The starting design is a 94-residue helical minibinder that rests its third and fourth helices against the strands and adjoining loops of its target, 2Fe-2S ferredoxin-5 from Aquificaceae. Nothing here was measured: all structures and effects on binding are computed predictions.

Target: MPKVIVANINAEFEGIENETIMQILYRNGIEIDSACGGHGQCTSCKVLIISGSENLYPAEFEEKDTLEENGMDPETERLSCQAKLNGKGDVVIYLP

Starting design: QSFLERLEEKEEEVAEIFQAAADKAEETGSKKEGMKKLVEELKKVDGLDDFDLDPDNIKEVMEELAEIAIFINKNDPKLAKAFDRFIEALWRAR

From binder helix 3, M62, A66 and I70 cover a nonpolar patch formed by target I5, I50 and V92, while N73 reaches target A7 and N8. Binder A69, F83, D84 and I87 surround target Y94, and binder W91 lies over target L48. Each variant is made from the baseline, meaning the best design so far.

## Variant 1: L65W, D84I, W91Y

Binder L65 in helix 3 grazes target I50. In helix 4, D84 hydrogen-bonds to target Y94, and W91 touches target L48, T76 and E77. What do L65W, D84I and W91Y together mean for binding?

Prediction: Reduced binding, with no reliable placement on the target. Losing the bond to Y94 may contribute, but the mutations cannot be judged separately.

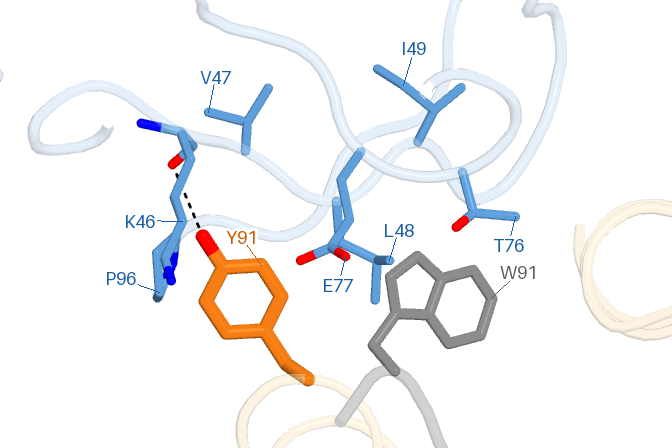
W91Y near target L48, T76 and E77, with the old side chain gray, the new one orange and target residues blue. Only one of the repeated predictions is pictured each time, with dashes for its possible hydrogen bonds; the description keeps to bonds found in a majority of the models.

## Variant 2: I58R

Binder I58 in helix 3 has no lasting target contact. Might I58R be expected to bind more poorly?

Prediction: No, it should bind far better, and it becomes the baseline. R58 finds no steady partner either, so the effect seems indirect. Binder E88 now meets target L48, and W91 gains target I50 and a hydrogen bond to the I49 backbone, while binder I70 leaves target I5.

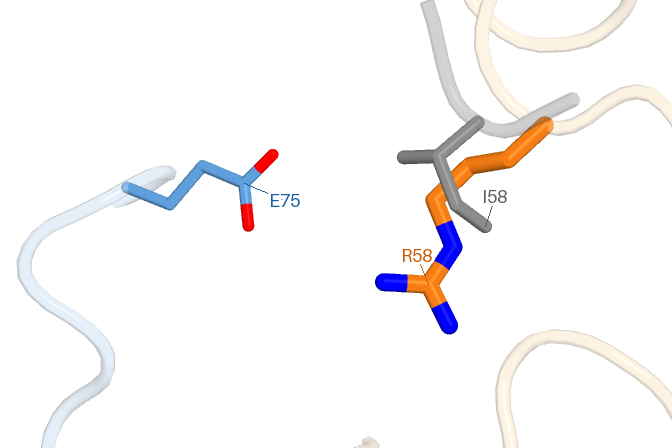
I58R with target E75.

## Variant 3: E63D

Binder E63, also in helix 3, makes no consistent target contact. Does E63D affect binding?

Prediction: It doesn't appear to, and the baseline stays. D63 hydrogen-bonds to target S51, and the binder shifts, forming salt bridges from R58 and K59 to target D73 and E54. Contacts lost at target N8, L48 and I49 may offset these gains.

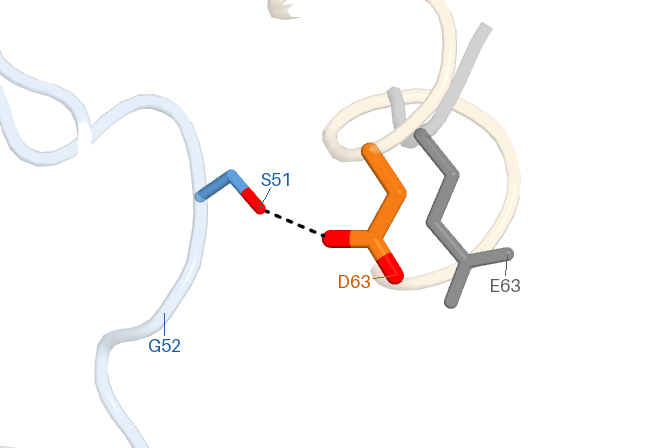
E63D with target S51 and G52.

## Variant 4: I70Y, F83R, D84P

Binder I70 rests against target V92, while F83 brushes target Y94 and D84 hydrogen-bonds to it. Would I70Y, F83R and D84P make binding weaker or stronger?

Prediction: Much weaker, most likely, with no dependable pose. Proline could disrupt helix 4 and tyrosine could crowd V92, though neither effect is isolated.

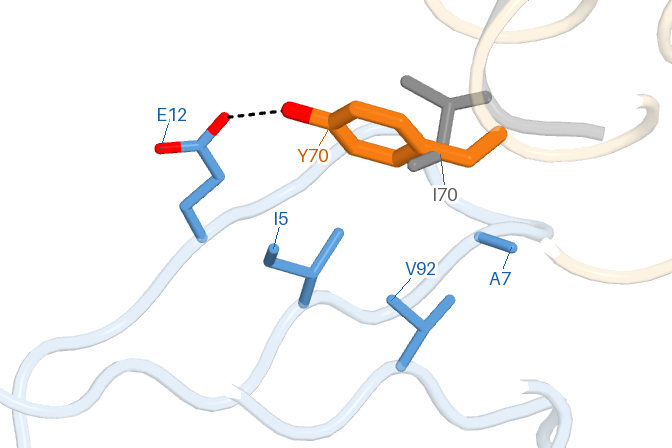
I70Y with target I5, A7 and V92.

## Variant 5: N73S, D84T, W91V

Binder N73 touches target A7 and N8, D84 bonds to target Y94, and W91 spans target L48, I49, I50 and T76. What follows from combining N73S, D84T and W91V?

Prediction: Greatly reduced binding, and the placement becomes uncertain. These side chains may be too short to reach the old partners, but no single one can be blamed.

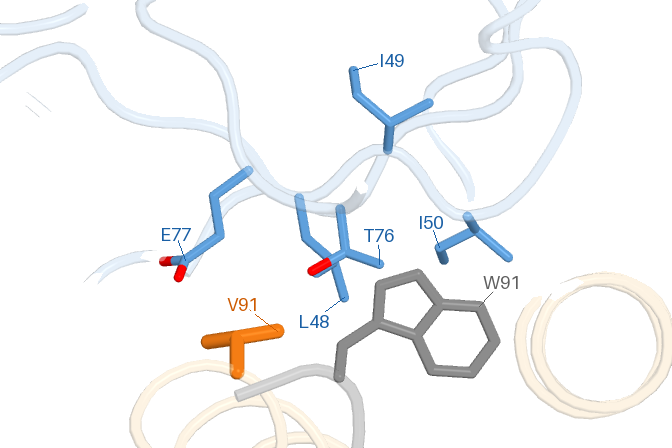
W91V with target L48, I50 and T76.

## Variant 6: A22F, E63D, E88M

Binder A22 in helix 1 and E63 lack steady target contacts, while E88 in helix 4 touches target L48. Might A22F, E63D and E88M together impair binding?

Prediction: No, binding should improve, and all three enter the baseline. M88 meets target P96, D63 bonds to target S51, and binder K59 pairs with target E54, while F22 stays off the interface. Binder R92 also leaves the like-charged target K46, although W91 loses its backbone hydrogen bonds. Since E63D alone changes little, the gain presumably needs at least one of the other mutations.

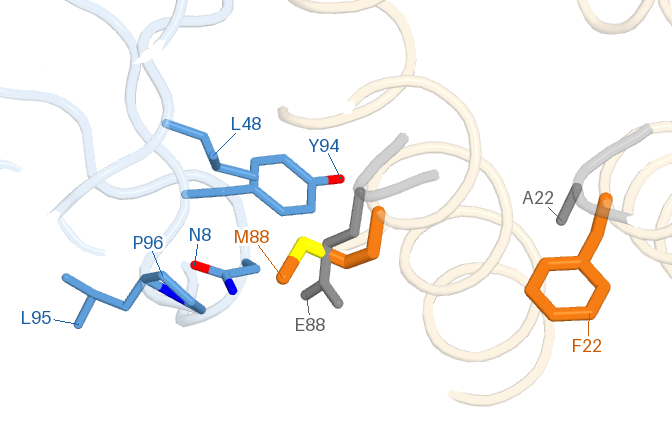
E88M and A22F, with target L48, Y94 and P96.

## Variant 7: K74L

Binder K74 in helix 3 lies against target N10. Does K74L change how well the binder holds?

Prediction: It seems to: binding weakens. L74 makes a backbone hydrogen bond to N10, but its nonpolar side chain may suit this polar edge less well than lysine.

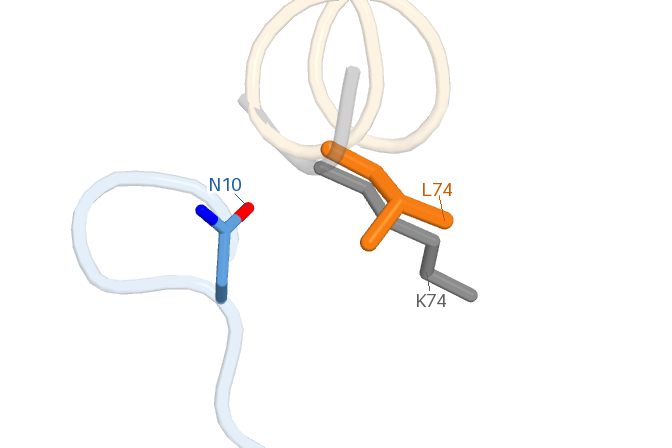
K74L with target N10.

## Variant 8: I87L

Binder I87 in helix 4 sits against target Y94. Would I87L bind more weakly than the baseline, or more strongly?

Prediction: More weakly, most likely. L87 still touches Y94, so the contacts do not explain the loss. Isoleucine's branching may simply fit the ring better.

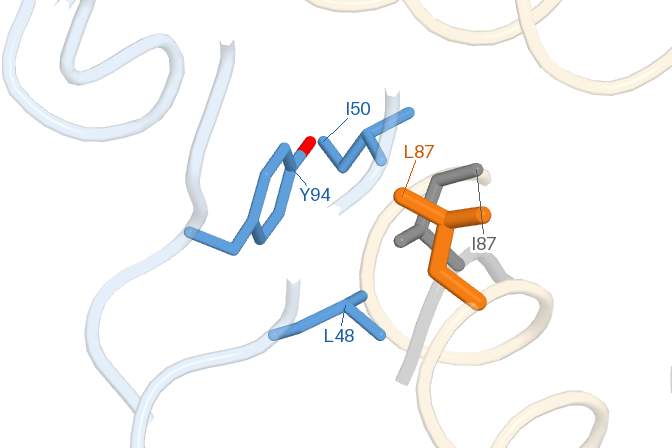
I87L with target L48, I50 and Y94.

## Variant 9: A69Y

Binder A69 in helix 3 also contacts target Y94. What is the consequence of A69Y for binding?

Prediction: Sharply reduced binding, with no trustworthy docking. A space that suits a methyl group probably cannot hold an aromatic ring.

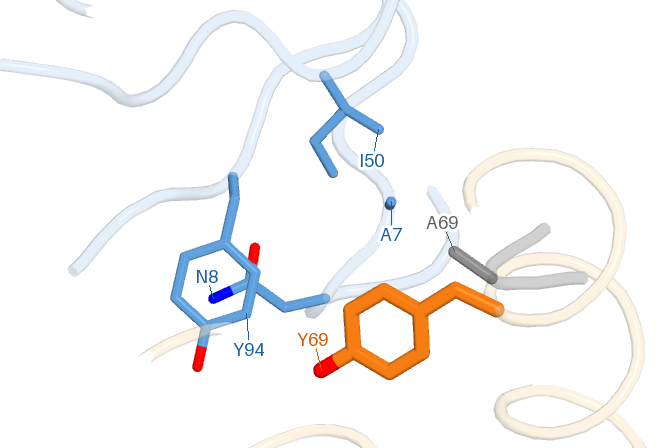
A69Y with target A7, I50 and Y94.

## Variant 10: I70H

Binder I70 covers target I5 and V92 in this baseline. Might I70H bind more poorly?

Prediction: Yes, far poorer binding is expected, and no clear pose emerges. A polar imidazole is likely a poor match for these aliphatic side chains.

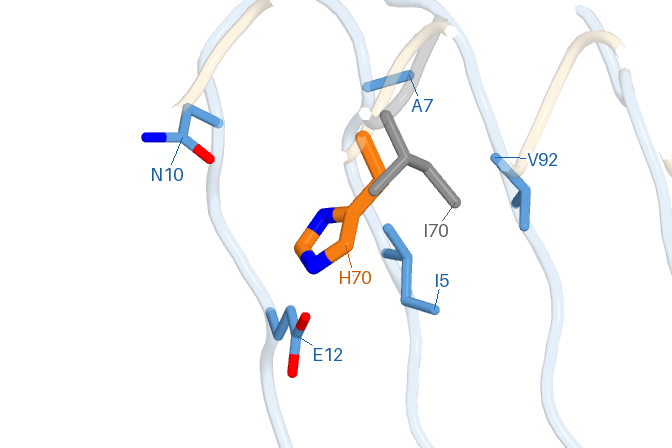
I70H with target I5, A7 and V92.

## Variant 11: K59D

Binder K59 in helix 3 forms a salt bridge with target E54. Does K59D matter to binding?

Prediction: It seems to: binding weakens. D59 has no steady partner. Reversing the charge removes the bridge and may add repulsion from E54.

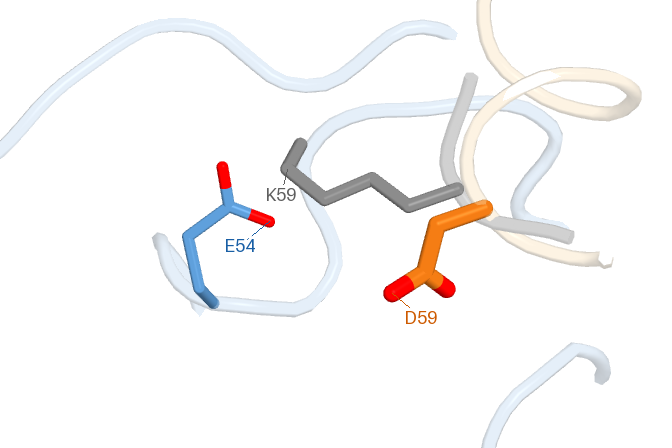
K59D with target E54.

## Variant 12: D63S

Binder D63 hydrogen-bonds to target S51. Would D63S loosen or tighten binding?

Prediction: It most likely loosens it greatly, leaving the binder's position unresolved. Serine is shorter and uncharged, and since glutamate and aspartate fare alike here, the acidic group may be what counts.

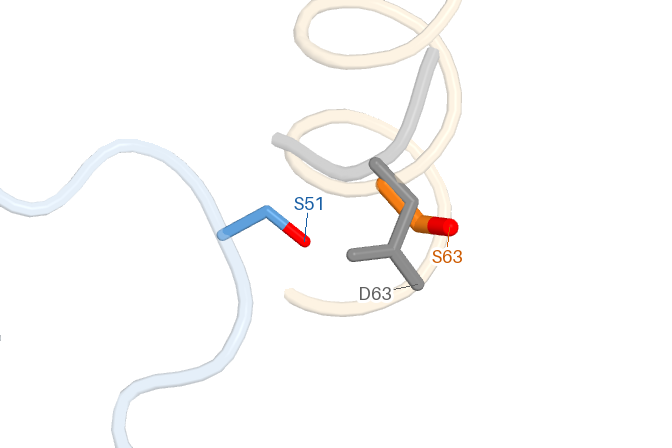
D63S with target S51.

## Variant 13: D84H

Binder D84 both touches and hydrogen-bonds to target Y94. How does binding respond to D84H?

Prediction: Binding is reduced. H84 keeps the contact but loses the hydrogen bond. Binder N73 gains bonds to target Y94 and the A7 backbone, apparently too little to replace a carboxylate paired with the tyrosine hydroxyl.

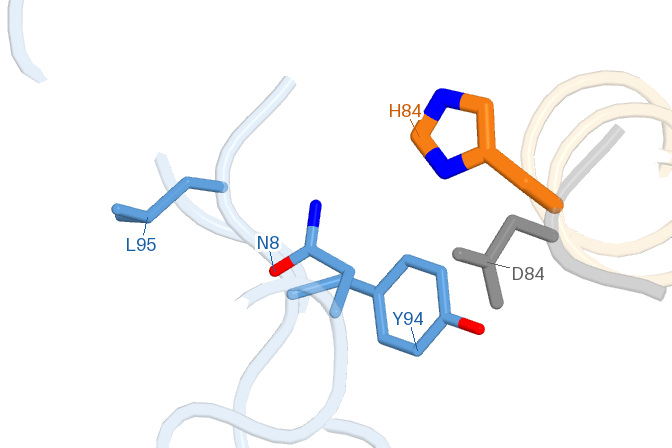
D84H with target N8, Y94 and L95.

## Variant 14: D63L

Binder D63 is the hydrogen-bond partner of target S51. Might D63L be expected to weaken binding?

Prediction: Yes, and by a large margin. L63 settles against target I50 and the binder shifts. Binder K59 loses target E54, and binder A66 moves from target I50 and V92 to A7 and N8. An acidic residue here may help keep helix 3 aligned.

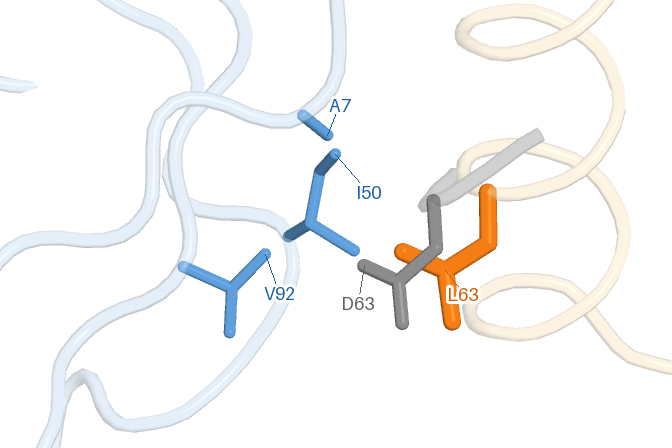
D63L with target A7, I50 and V92, the old binder overlaid on the new pose.

## Variant 15: W91L

Binder W91 now lies against target L48 and E77. Does W91L affect binding?

Prediction: It seems to: binding improves greatly, and this becomes the baseline. L91 nestles among target L48, I49, I50 and T76, with a backbone hydrogen bond to T76. Binder K31 in helix 2 gains a salt bridge to target D73 and a hydrogen bond to T76. The smaller leucine probably lets the binder sit closer.

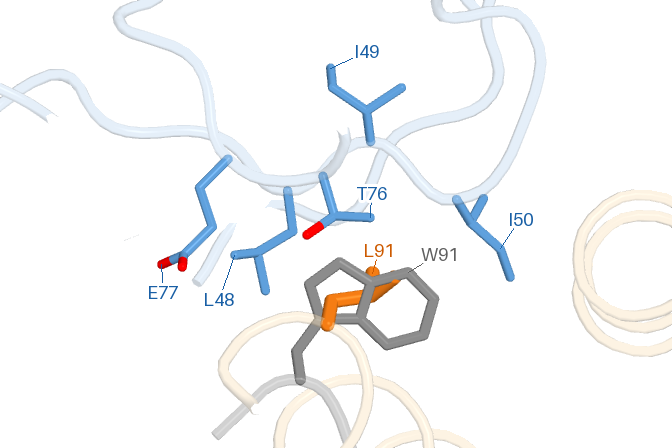
W91L with target L48, I49, I50 and T76.

## Variant 16: R94Q

R94, the binder's C-terminal residue, hydrogen-bonds to the backbone of target G71. Would R94Q make binding weaker or stronger?

Prediction: Probably neither, and the baseline is kept. Q94 only skims G71, suggesting that this peripheral bond adds little.

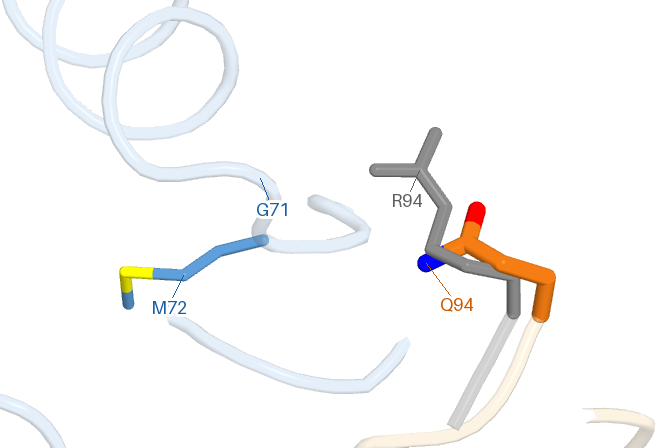
R94Q with target G71 and M72.

## Variant 17: F22A, D50E, L91F

Binder F22 and loop residue D50 have no steady target partners, while L91 contacts target L48, I49, I50 and T76. What is the joint effect of F22A, D50E and L91F?

Prediction: Reduced binding. F91 keeps those neighbours but loses the backbone bond to T76, and binder K31 loses target D73 and T76. This fits a ring being too bulky here, though the other mutations may contribute.

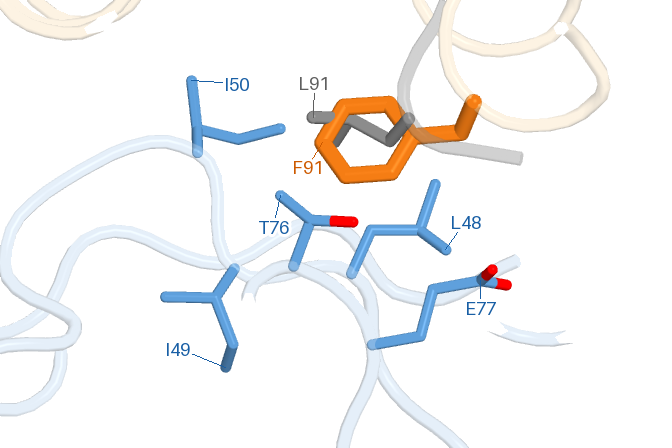
L91F with target L48, I49, I50 and T76.

## Variant 18: A69I

The methyl group of binder A69 meets target Y94. Might A69I bind less well?

Prediction: Yes, much poorer binding is expected, with no reliable pose. Isoleucine fares as badly as tyrosine despite being nonpolar, which points to size as the limit.

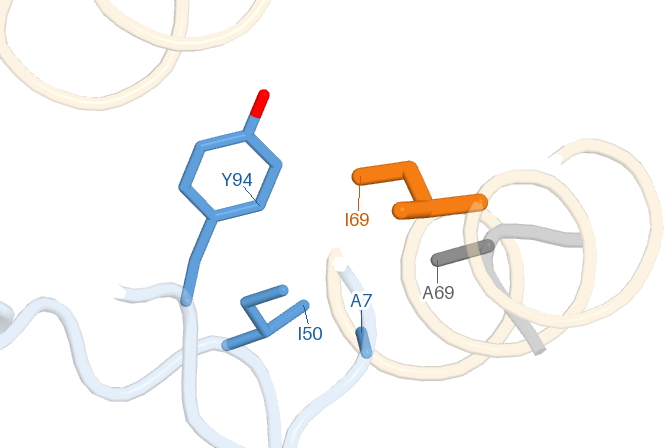
A69I with target A7, I50 and Y94.

## Variant 19: N73M, F83Y, R92Q

Binder N73 contacts target A7 and N10, and F83 grazes target Y94. Binder R92 in helix 4 touches target L48, close to the positive K46. Do N73M, F83Y and R92Q together alter binding?

Prediction: They seem to: binding weakens greatly. M73 meets target N8, Y83 still only brushes Y94, and Q92 skims target K46 and E77. Binder M88 gains target P96, but A69 loses target Y94, L91 loses target I49, and K31 loses its bond to target T76. These scattered losses may explain the drop, without singling out a mutation.

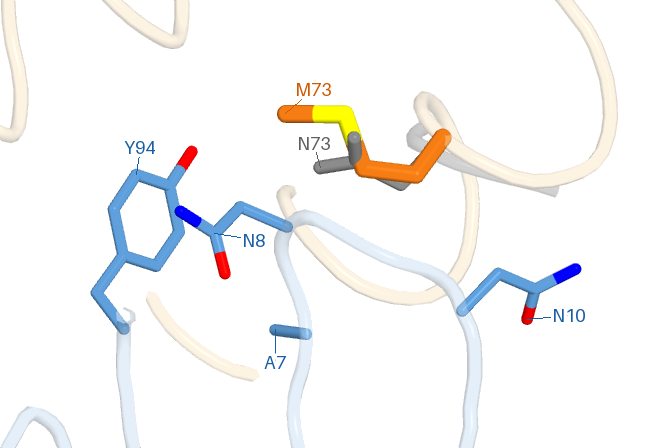
N73M with target A7, N8 and N10.

## What this target wants

The best design carries A22F, I58R, E63D, E88M and W91L, and is predicted to bind far better than the start, with a confidently modelled interface.

Final design: QSFLERLEEKEEEVAEIFQAAFDKAEETGSKKEGMKKLVEELKKVDGLDDFDLDPDNRKEVMDELAEIAIFINKNDPKLAKAFDRFIMALLRAR

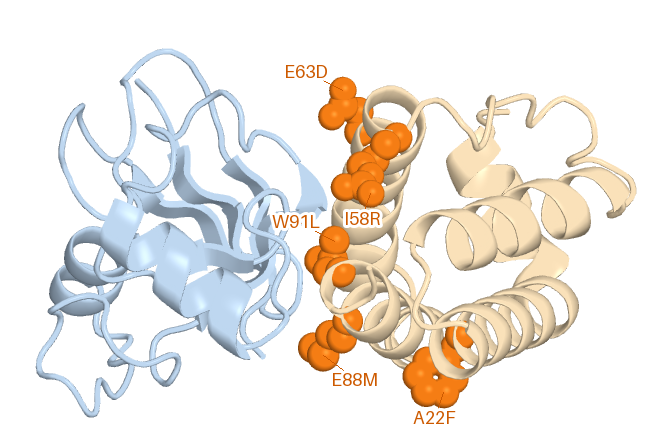
The final complex, with the target pale blue, the binder pale orange and side chains that differ from the start as orange spheres.

The predictions favor a closely fitted nonpolar core. Around target Y94, they prefer a small residue at binder position 69, isoleucine at 87 and a hydrogen-bonding aspartate at 84. Binder I70 suits target I5 and V92, and leucine at 91 fits target L48, I50 and T76 better than tryptophan.

At the rim, they favor an acidic residue at binder position 63 near target S51, and positive charges facing target acids: K59 opposite E54, and K31 and R58 opposite D73. The predicted benefit of R58, however, appears before its salt bridge does.

The changes to avoid in the binder are added bulk at 69, polar rings at 70, leucine at 74, a negative charge at 59, and loss of the carboxylate at 63 or 84.